Side-chain replacements in a minibinder against a VOC family protein

The target is a VOC family protein from Burkholderiaceae.

Target sequence: MIDALSYIVVETPRMREWIDQVTSHVGMQVDVIEAGKTMRIRADEKIQRFVVTATDGESTMGMGFEVPDAATWAACAKALEAAGYKTTPGTAEEIEFRGVENMMHFRDDDGVRLEIAYGLADADTEFVPGRPIGGFRTGNMGLGHVALMTEHFEELSNLYRNVLGMHLTDYTYKPFKVEFLHCNPRHHTIGIAHTGGKSGIYHLMLEYNDFDDVGRAYDTALLNPDSIGVTLGRHINDHATSFYLKNPDGWMFELGWATRTVGPDWEVEELKGMSLWGHDRTWLPDHKREEARQILKQLAAEGMRAQVVIPDTKKAKS

Starting binder, the first template: MELDYDEEGDKGLSPEQASARRILYLQLLNIAYAFVDMDADDIPAEVAKLEEMDKEVIKAAFK

The predicted pose of the binder on its target:
Amino acid sequence: MIDALSYIVVETPRMREWIDQVTSHVGMQVDVIEAGKTMRIRADEKIQRFVVTATDGESTMGMGFEVPDAATWAACAKALEAAGYKTTPGTAEEIEFRGVENMMHFRDDDGVRLEIAYGLADADTEFVPGRPIGGFRTGNMGLGHVALMTEHFEELSNLYRNVLGMHLTDYTYKPFKVEFLHCNPRHHTIGIAHTGGKSGIYHLMLEYNDFDDVGRAYDTALLNPDSIGVTLGRHINDHATSFYLKNPDGWMFELGWATRTVGPDWEVEELKGMSLWGHDRTWLPDHKREEARQILKQLAAEGMRAQVVIPDTKKAKS
Amino acid sequence: MELDYDEEGDKGLSPEQASARRILYLQLLNIAYAFVDMDADDIPAEVAKLEEMDKEVIKAAFK
């Protein structure tokens, strides 16, 4: 049913910090709707990839998923209700703010707001990046991927796989329960992990078309190293070269390049690791960071590798 | 705590099986560090709890 992660729904008491980071650092475009109150953030030709509302309270994050048409949207509502989720049609104001033909919303088992929408509009104006970049890798693969920590692993696995129709890409059930799920050629759109800790968003991954745009974002992050949650490194499963930037609301943007894609004949894989190199967790004490580096060094000595994936250079051609 | 690999678990395994067991331990730690919000001091202990299940898989190769 779901075709892509379409957009993110944000409520934040930190509108200025969001504008500053997503434009000059990340390279997205901000379109202010009502100063200090509402804005859209763009990452491509779509009218928005984030809808952001100011709040005096704690920040929140929700996800908007795309379905192809009204018939699929209605079928999705029926499947959600049959699974015990209460759906609510969007108001006219909500629909206009998203720039979609229609949408509904519900809460998942962690209380996270989820939206199901179709007909997300193109903007009337070209995408104007907040800094010089070669663009984001979006299109039919949507905005990117979200990784979630959850206390309700089995319920979320069932929701995404069996109710929303996503497919398992890779997994492990040791040492923690982790599933990565796809609904389009992007290696995964959703990751869910049960680590025994609290539920919450871990990160949103945004993929640049050009590796230099990751590198320049990393140079900027080094001017304030506390903003780096995870250092530059490479993942073995999706092949992403990335680092993780702390956003104003305390979760992370993974800023990356060169993820591999999955086709209709993809065979589900058991994870044999997550990182090949780098990806230091900056909140860990020094001795644990050294331990993580030793693990990577020893796995490299055993010959652990992943192929380099070079994105299609014809992406700008239609 | 140097990686905390339990070499006692290698007893009864061939050199190839012991090497496979050590690689599995390193792979599980690699995954664990990617997803932890928990106290880092607990990670090797949680992985060590899983090693008994992995011994069953490794021992199946003794047949």

Every structure and effect described here is predicted, and none comes from a binding measurement.

Problem. What happens when the binder takes Ala34 to Lys in its first helix and Leu50 to Ala in its second?

Solution. The design ranks far worse. In the template, Ala34 lies against target Met274 and hydrogen-bonds through its backbone to target Tyr202, while Leu50 touches target Pro175. The variant cannot be placed reliably. Lysine may crowd a tight spot, or alanine may surrender useful packing.

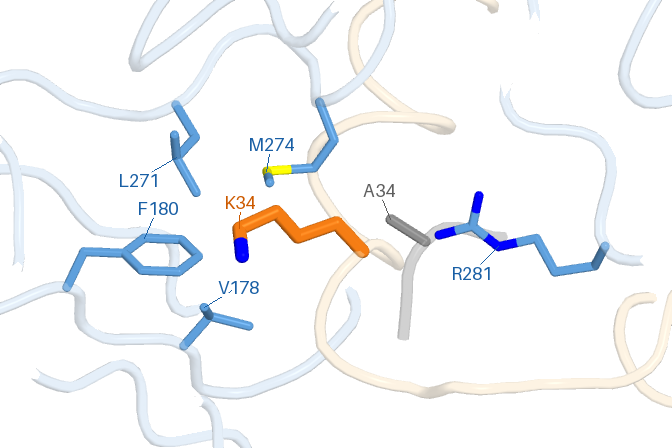
Ala34 to Lys, overlaid on the template's pose, with the old side chain gray, the new one orange, and target residues including Phe180 and Met274 blue. These views use one predicted model apiece and draw its polar contacts as dashes; some don't hold up in repeat predictions, and the text doesn't count them.

Problem. How do two loop replacements, Met1 to Phe and Asp39 to Asn, affect the binder?

Solution. Predicted affinity is far lower. Met1 only grazes target Glu291, and Asp39 has no lasting partner, yet the variant has no well-defined binding position. The contacts do not explain this loss.

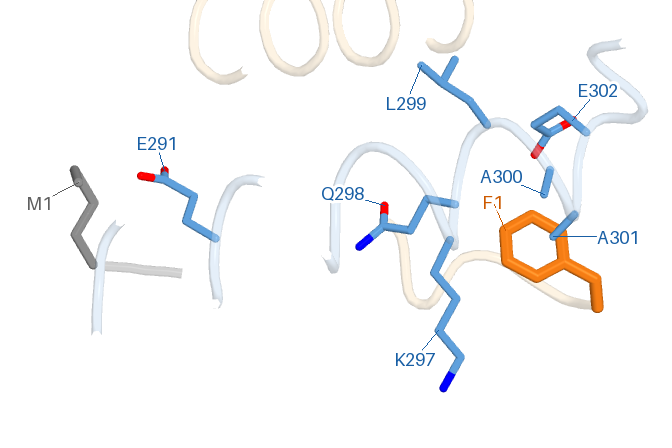
Met1 to Phe, overlaid on the template's pose, with target Glu291, Gln298 and Glu302.

Problem. What if Met1 to Ser accompanies Phe35 to Leu, at the end of the binder's first helix?

Solution. The pair is predicted to impair binding severely. Phe35 normally nestles among target Met149, Val178, Ala193, Thr195 and Met274. The new arrangement is uncertain. Leucine may underfill this largely nonpolar pocket, although its effect cannot be separated from the serine's.

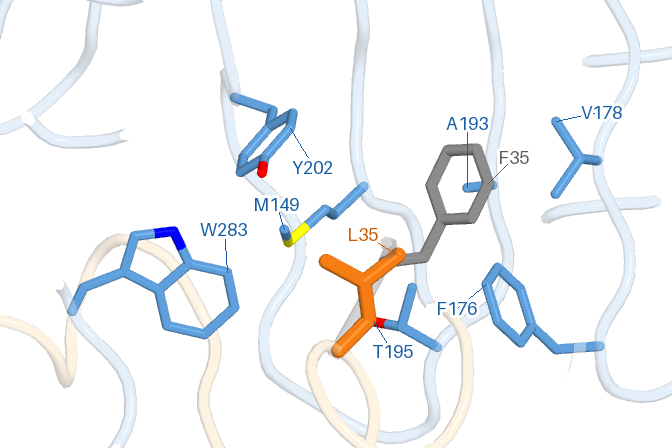
Phe35 to Leu among target residues including Met149, Phe176 and Val178.

Problem. What comes of shortening two first-helix side chains, Ile23 to Val and Leu28 to Ala?

Solution. The ranking hardly moves, and the template stays. Valine touches target Glu302 as isoleucine does. Ala28 keeps target Pro175 but lets go of Lys174, while binder Asn30 gains a hydrogen bond to the backbone of target Met274. The extra bulk seems dispensable, or its loss is offset.

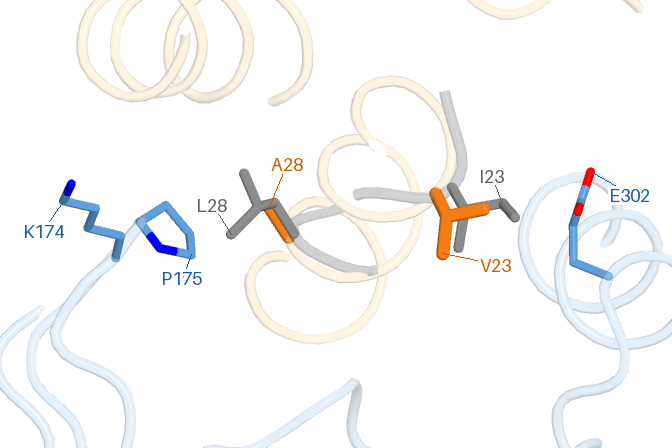
Ile23 to Val and Leu28 to Ala, with target Lys174, Pro175 and Glu302.

Problem. How does the template respond to Asp54 to Val, in its second helix?

Solution. By the model, this design is far less likely to bind. Asp54 forms a salt bridge with target Lys174, which uncharged valine cannot do, and no convincing complex emerges. The charge pair probably helps position this template's second helix.

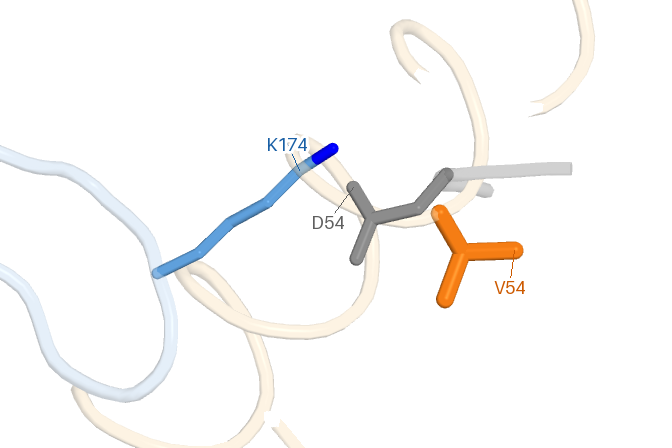
Asp54 to Val, overlaid on the template's pose, beside target Lys174.

Problem. Suppose the first helix takes Tyr33 to Phe and Phe35 to Asn. What follows?

Solution. Together they are predicted to destabilize the complex greatly, leaving its geometry unresolved. Phenylalanine lacks the hydroxyl with which Tyr33 hydrogen-bonds to target Glu291, and asparagine offers a small polar amide to the greasy pocket around target Met149. Either could be costly.

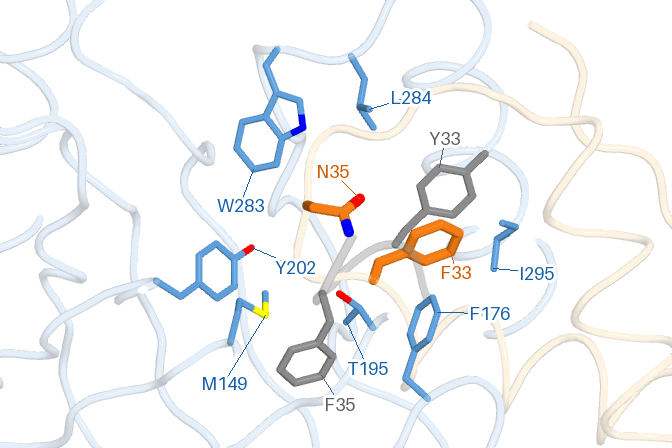
Tyr33 to Phe and Phe35 to Asn, overlaid on the template's pose, with target Met149, Leu284 and Ile295.

Problem. Where does Gln27 to Phe, in the binder's first helix, rank?

Solution. It ranks worse. Gln27 rests against target Lys272, whereas the phenylalanine's contacts cannot be assigned with confidence. A polar amide may suit this target loop more than a bulky ring does.

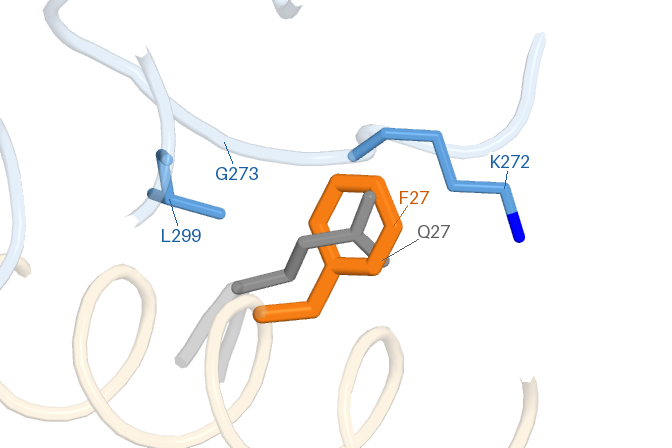
Gln27 to Phe, overlaid on the template's pose, near target Lys272, Gly273 and Leu299.

Problem. And what of Gln27 to Asn, combined with the neighboring Leu26 to Tyr?

Solution. Predicted affinity is about the same, so neither is kept. Tyr26 retains target Gln298 and Leu299 and also reaches Ile295. Asn27 still touches target Lys272, now hydrogen-bonding to its backbone and meeting Gly273. Binder Ser19 gains a hydrogen bond to target Glu302, while binder Arg22 loses its bond to Gln298. Added contacts need not yield a net gain.

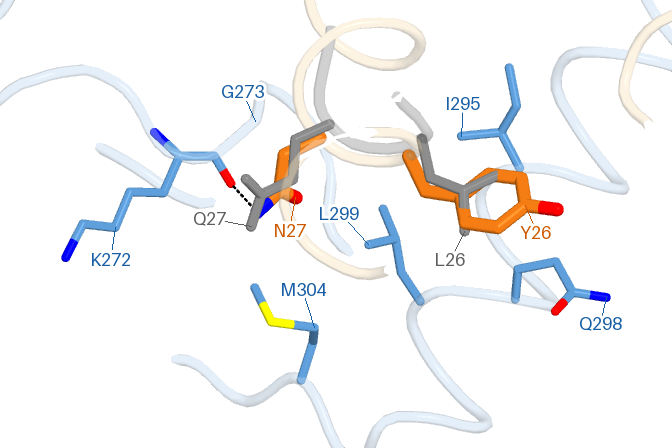
Leu26 to Tyr and Gln27 to Asn, with target Lys272, Ile295 and Gln298.

Problem. How does the binder fare with Leu26 to Ile and Leu50 to Tyr, one in each helix?

Solution. It ranks far worse. Leu26 leans on target Gln298 and Leu299, and Leu50 on target Pro175, but their replacements have no dependable placement. Isoleucine branches near the backbone and may fit the helix poorly, or tyrosine may be awkward beside the proline.

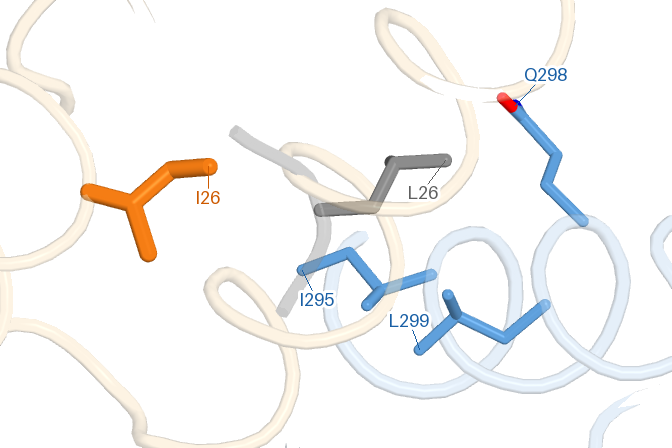
Leu26 to Ile, overlaid on the template's pose, facing target Ile295, Gln298 and Leu299.

Problem. Asn30 to Gln lengthens a first-helix side chain by one carbon. What is the effect?

Solution. A large drop in affinity is predicted. Asn30 fits against target Gly273 and Leu299 and hydrogen-bonds to the backbone of target Ser275. With glutamine, the binder's position is unclear. Since both carry an amide, its exact reach appears to matter.

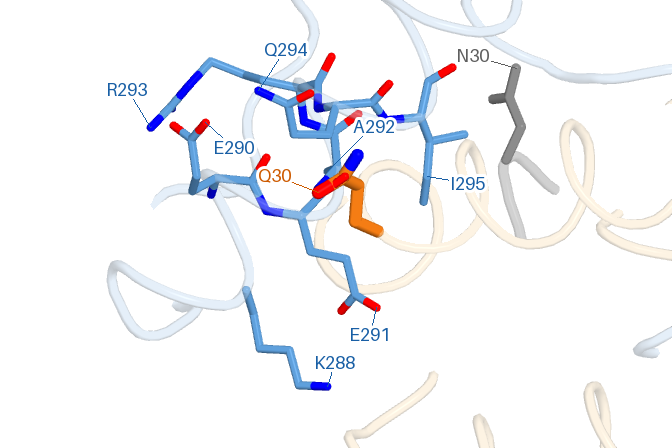
Asn30 to Gln, overlaid on the template's pose, with target Glu291, Ala292 and Ile295.

Problem. What do Leu29 to Arg and Asn30 to Trp, side by side in that helix, do?

Solution. They are predicted to impair binding heavily. Leu29 ordinarily covers target Ile295, a nonpolar partner ill suited to a charge, and tryptophan removes the amide that bonds to target Ser275. Without a trustworthy structure, both explanations remain tentative.

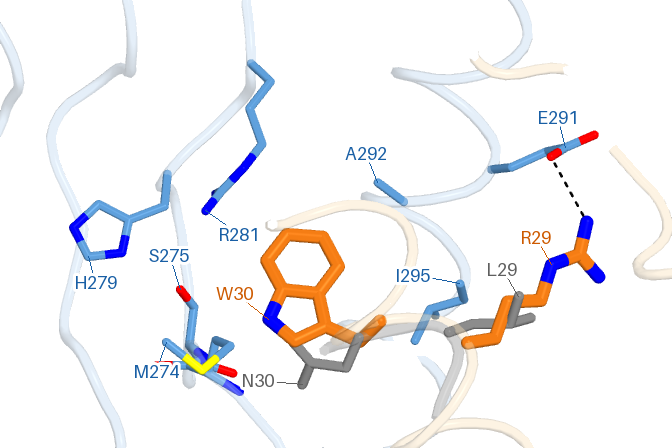
Leu29 to Arg and Asn30 to Trp, with target Met274, Ser275 and Ile295.

Problem. What about Asp37 to Pro, in the loop between the binder's helices?

Solution. This design ranks far better and becomes the template. Asp37 only brushes target Lys198, whereas Pro37 makes a backbone hydrogen bond to target Trp283. Elsewhere, the binder's Val36 backbone bonds to target Tyr202, Asn30 bonds to the backbone of target Met274, and Ile31 meets target Phe176, although Arg22 loses its salt bridge to target Glu302. Proline restricts backbone rotation and plausibly holds the loop in a shape that matches the target.

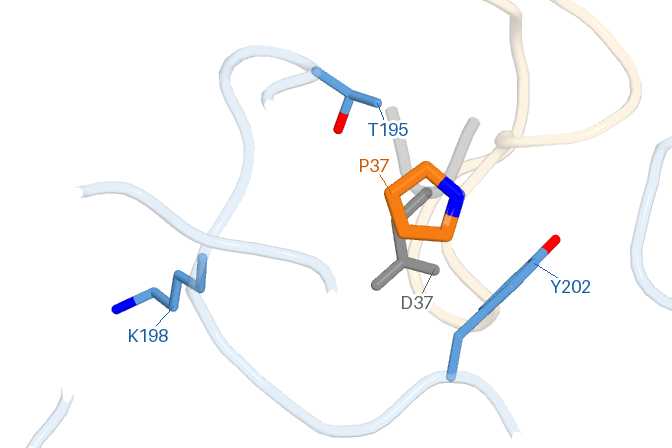
Asp37 to Pro, with target Thr195, Lys198 and Tyr202.

Problem. With Pro37 in place, what is the result of Ser19 to Arg in the first helix?

Solution. Predicted binding is essentially unchanged, and serine stays. Ser19 has no persistent partner, while arginine forms a salt bridge with target Glu302 and hydrogen-bonds to its backbone. Immobilizing a long side chain and stripping water from the charges may cancel the benefit.

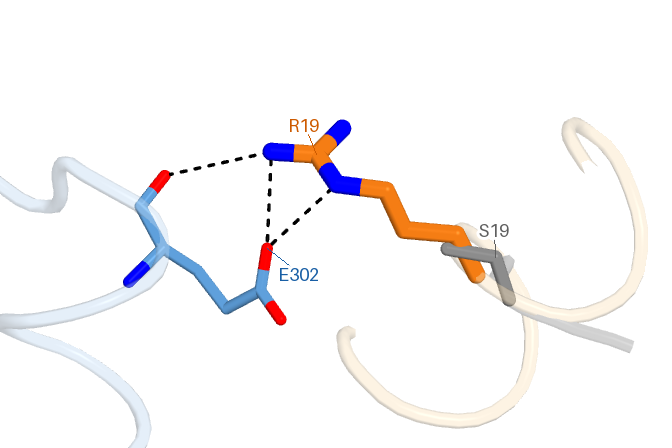
Ser19 to Arg beside target Glu302.

Problem. How does Asn30 to Trp do by itself on this template?

Solution. It is predicted to destabilize the complex substantially. Tryptophan spreads across target Met274, Ser275, His279, Arg281, Ala292, Ile295 and Leu296 and bonds to the Ala292 backbone, but asparagine's hydrogen bonds to the Met274 and Ser275 backbone disappear. Despite some gains elsewhere, binder Ile31 loses target Met274, and binder Tyr33 loses its backbone bond to Arg281. As with glutamine, a precise polar fit seems worth more than size.

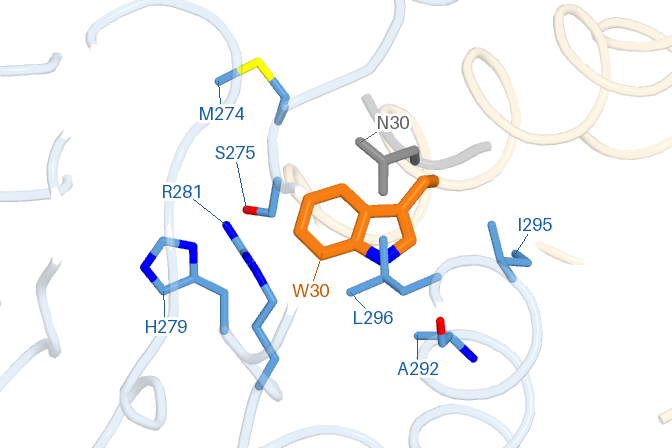
Asn30 to Trp among target residues including Met274, Ser275, Arg281 and Ala292.

Problem. What should we expect from Tyr33 to Leu, a turn further along the helix?

Solution. Predicted affinity is lower. Tyr33 contacts target Leu284, Lys288, Glu291, Ala292 and Ile295 and hydrogen-bonds to Glu291. Leucine preserves only the Ala292 contact and a backbone bond to target Arg281. Binder Ile31 and Ala34 also lose contacts, suggesting that the tyrosine steadies its neighbors.

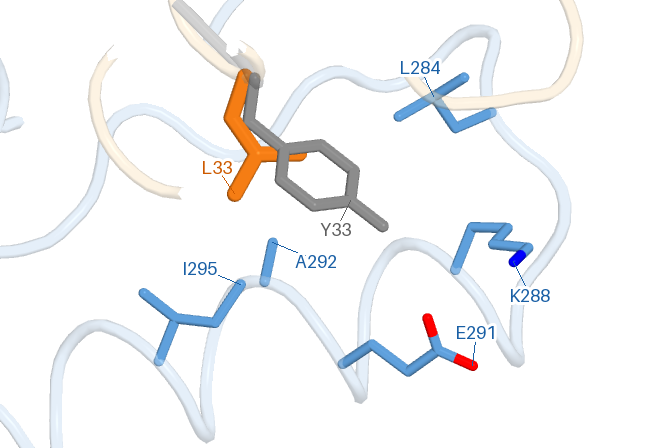
Tyr33 to Leu, with target Leu284, Lys288, Glu291 and Ile295.

Problem. What happens when this template takes Asp39 to Asn in the loop and Asp54 to Val in the second helix?

Solution. The design ranks better, and both replacements are kept. Position 39 makes no stable contact either way. In this template Asp54 already lacks its salt bridge, and Val54 now settles against target Pro175. Binder Val36 gains target Trp283 and Leu284, and binder Ile43 also reaches Trp283, while binder Leu28, Ile31 and Tyr33 shed some packing. Valine may be acceptable here, unlike earlier, because no charge pair remains to break, but neither replacement can be credited alone.

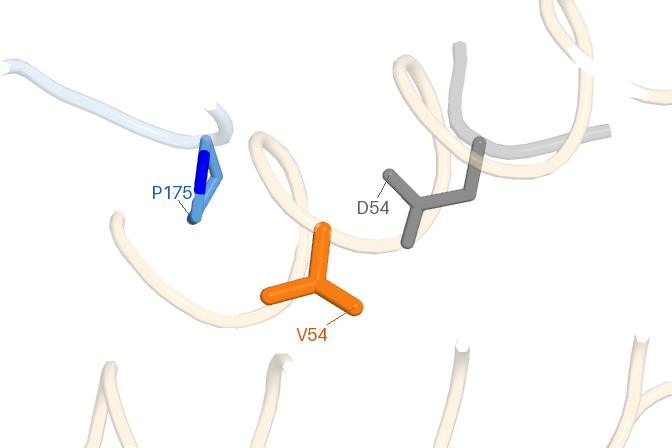
Asp54 to Val beside target Pro175, with the old binder overlaid on the new pose.

The best design overall carries Asp37 to Pro, Asp39 to Asn and Asp54 to Val, and it ranks far better than the start.

Final sequence: MELDYDEEGDKGLSPEQASARRILYLQLLNIAYAFVPMNADDIPAEVAKLEEMVKEVIKAAFK

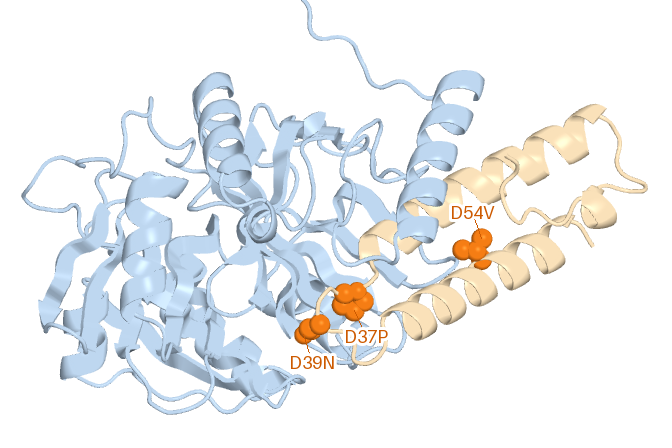
The whole final complex, with the target pale blue, the binder pale orange, and side chains that differ from the start as orange spheres.

What, then, does this target want? The predictions favor an interface centered on the end of the binder's first helix. Position 30 calls for asparagine's short amide, bonded to the target backbone at Met274 and Ser275, and position 33 for a tyrosine reaching target Glu291. A small Ala34 and an aromatic Phe35 in the pocket at target Met149 also look preferable, though that evidence comes from paired replacements. Nonpolar binder residues Leu26, Leu29 and Ile31 supply the surrounding packing.

Beyond that helix, the predictions favor proline at 37, with the loop lying against target Trp283, and, once it is present, Asn39 together with Val54. They disfavor larger side chains at 30, leucine at 33, phenylalanine in place of an amide at 27, and removing Asp54 while it still pairs with target Lys174.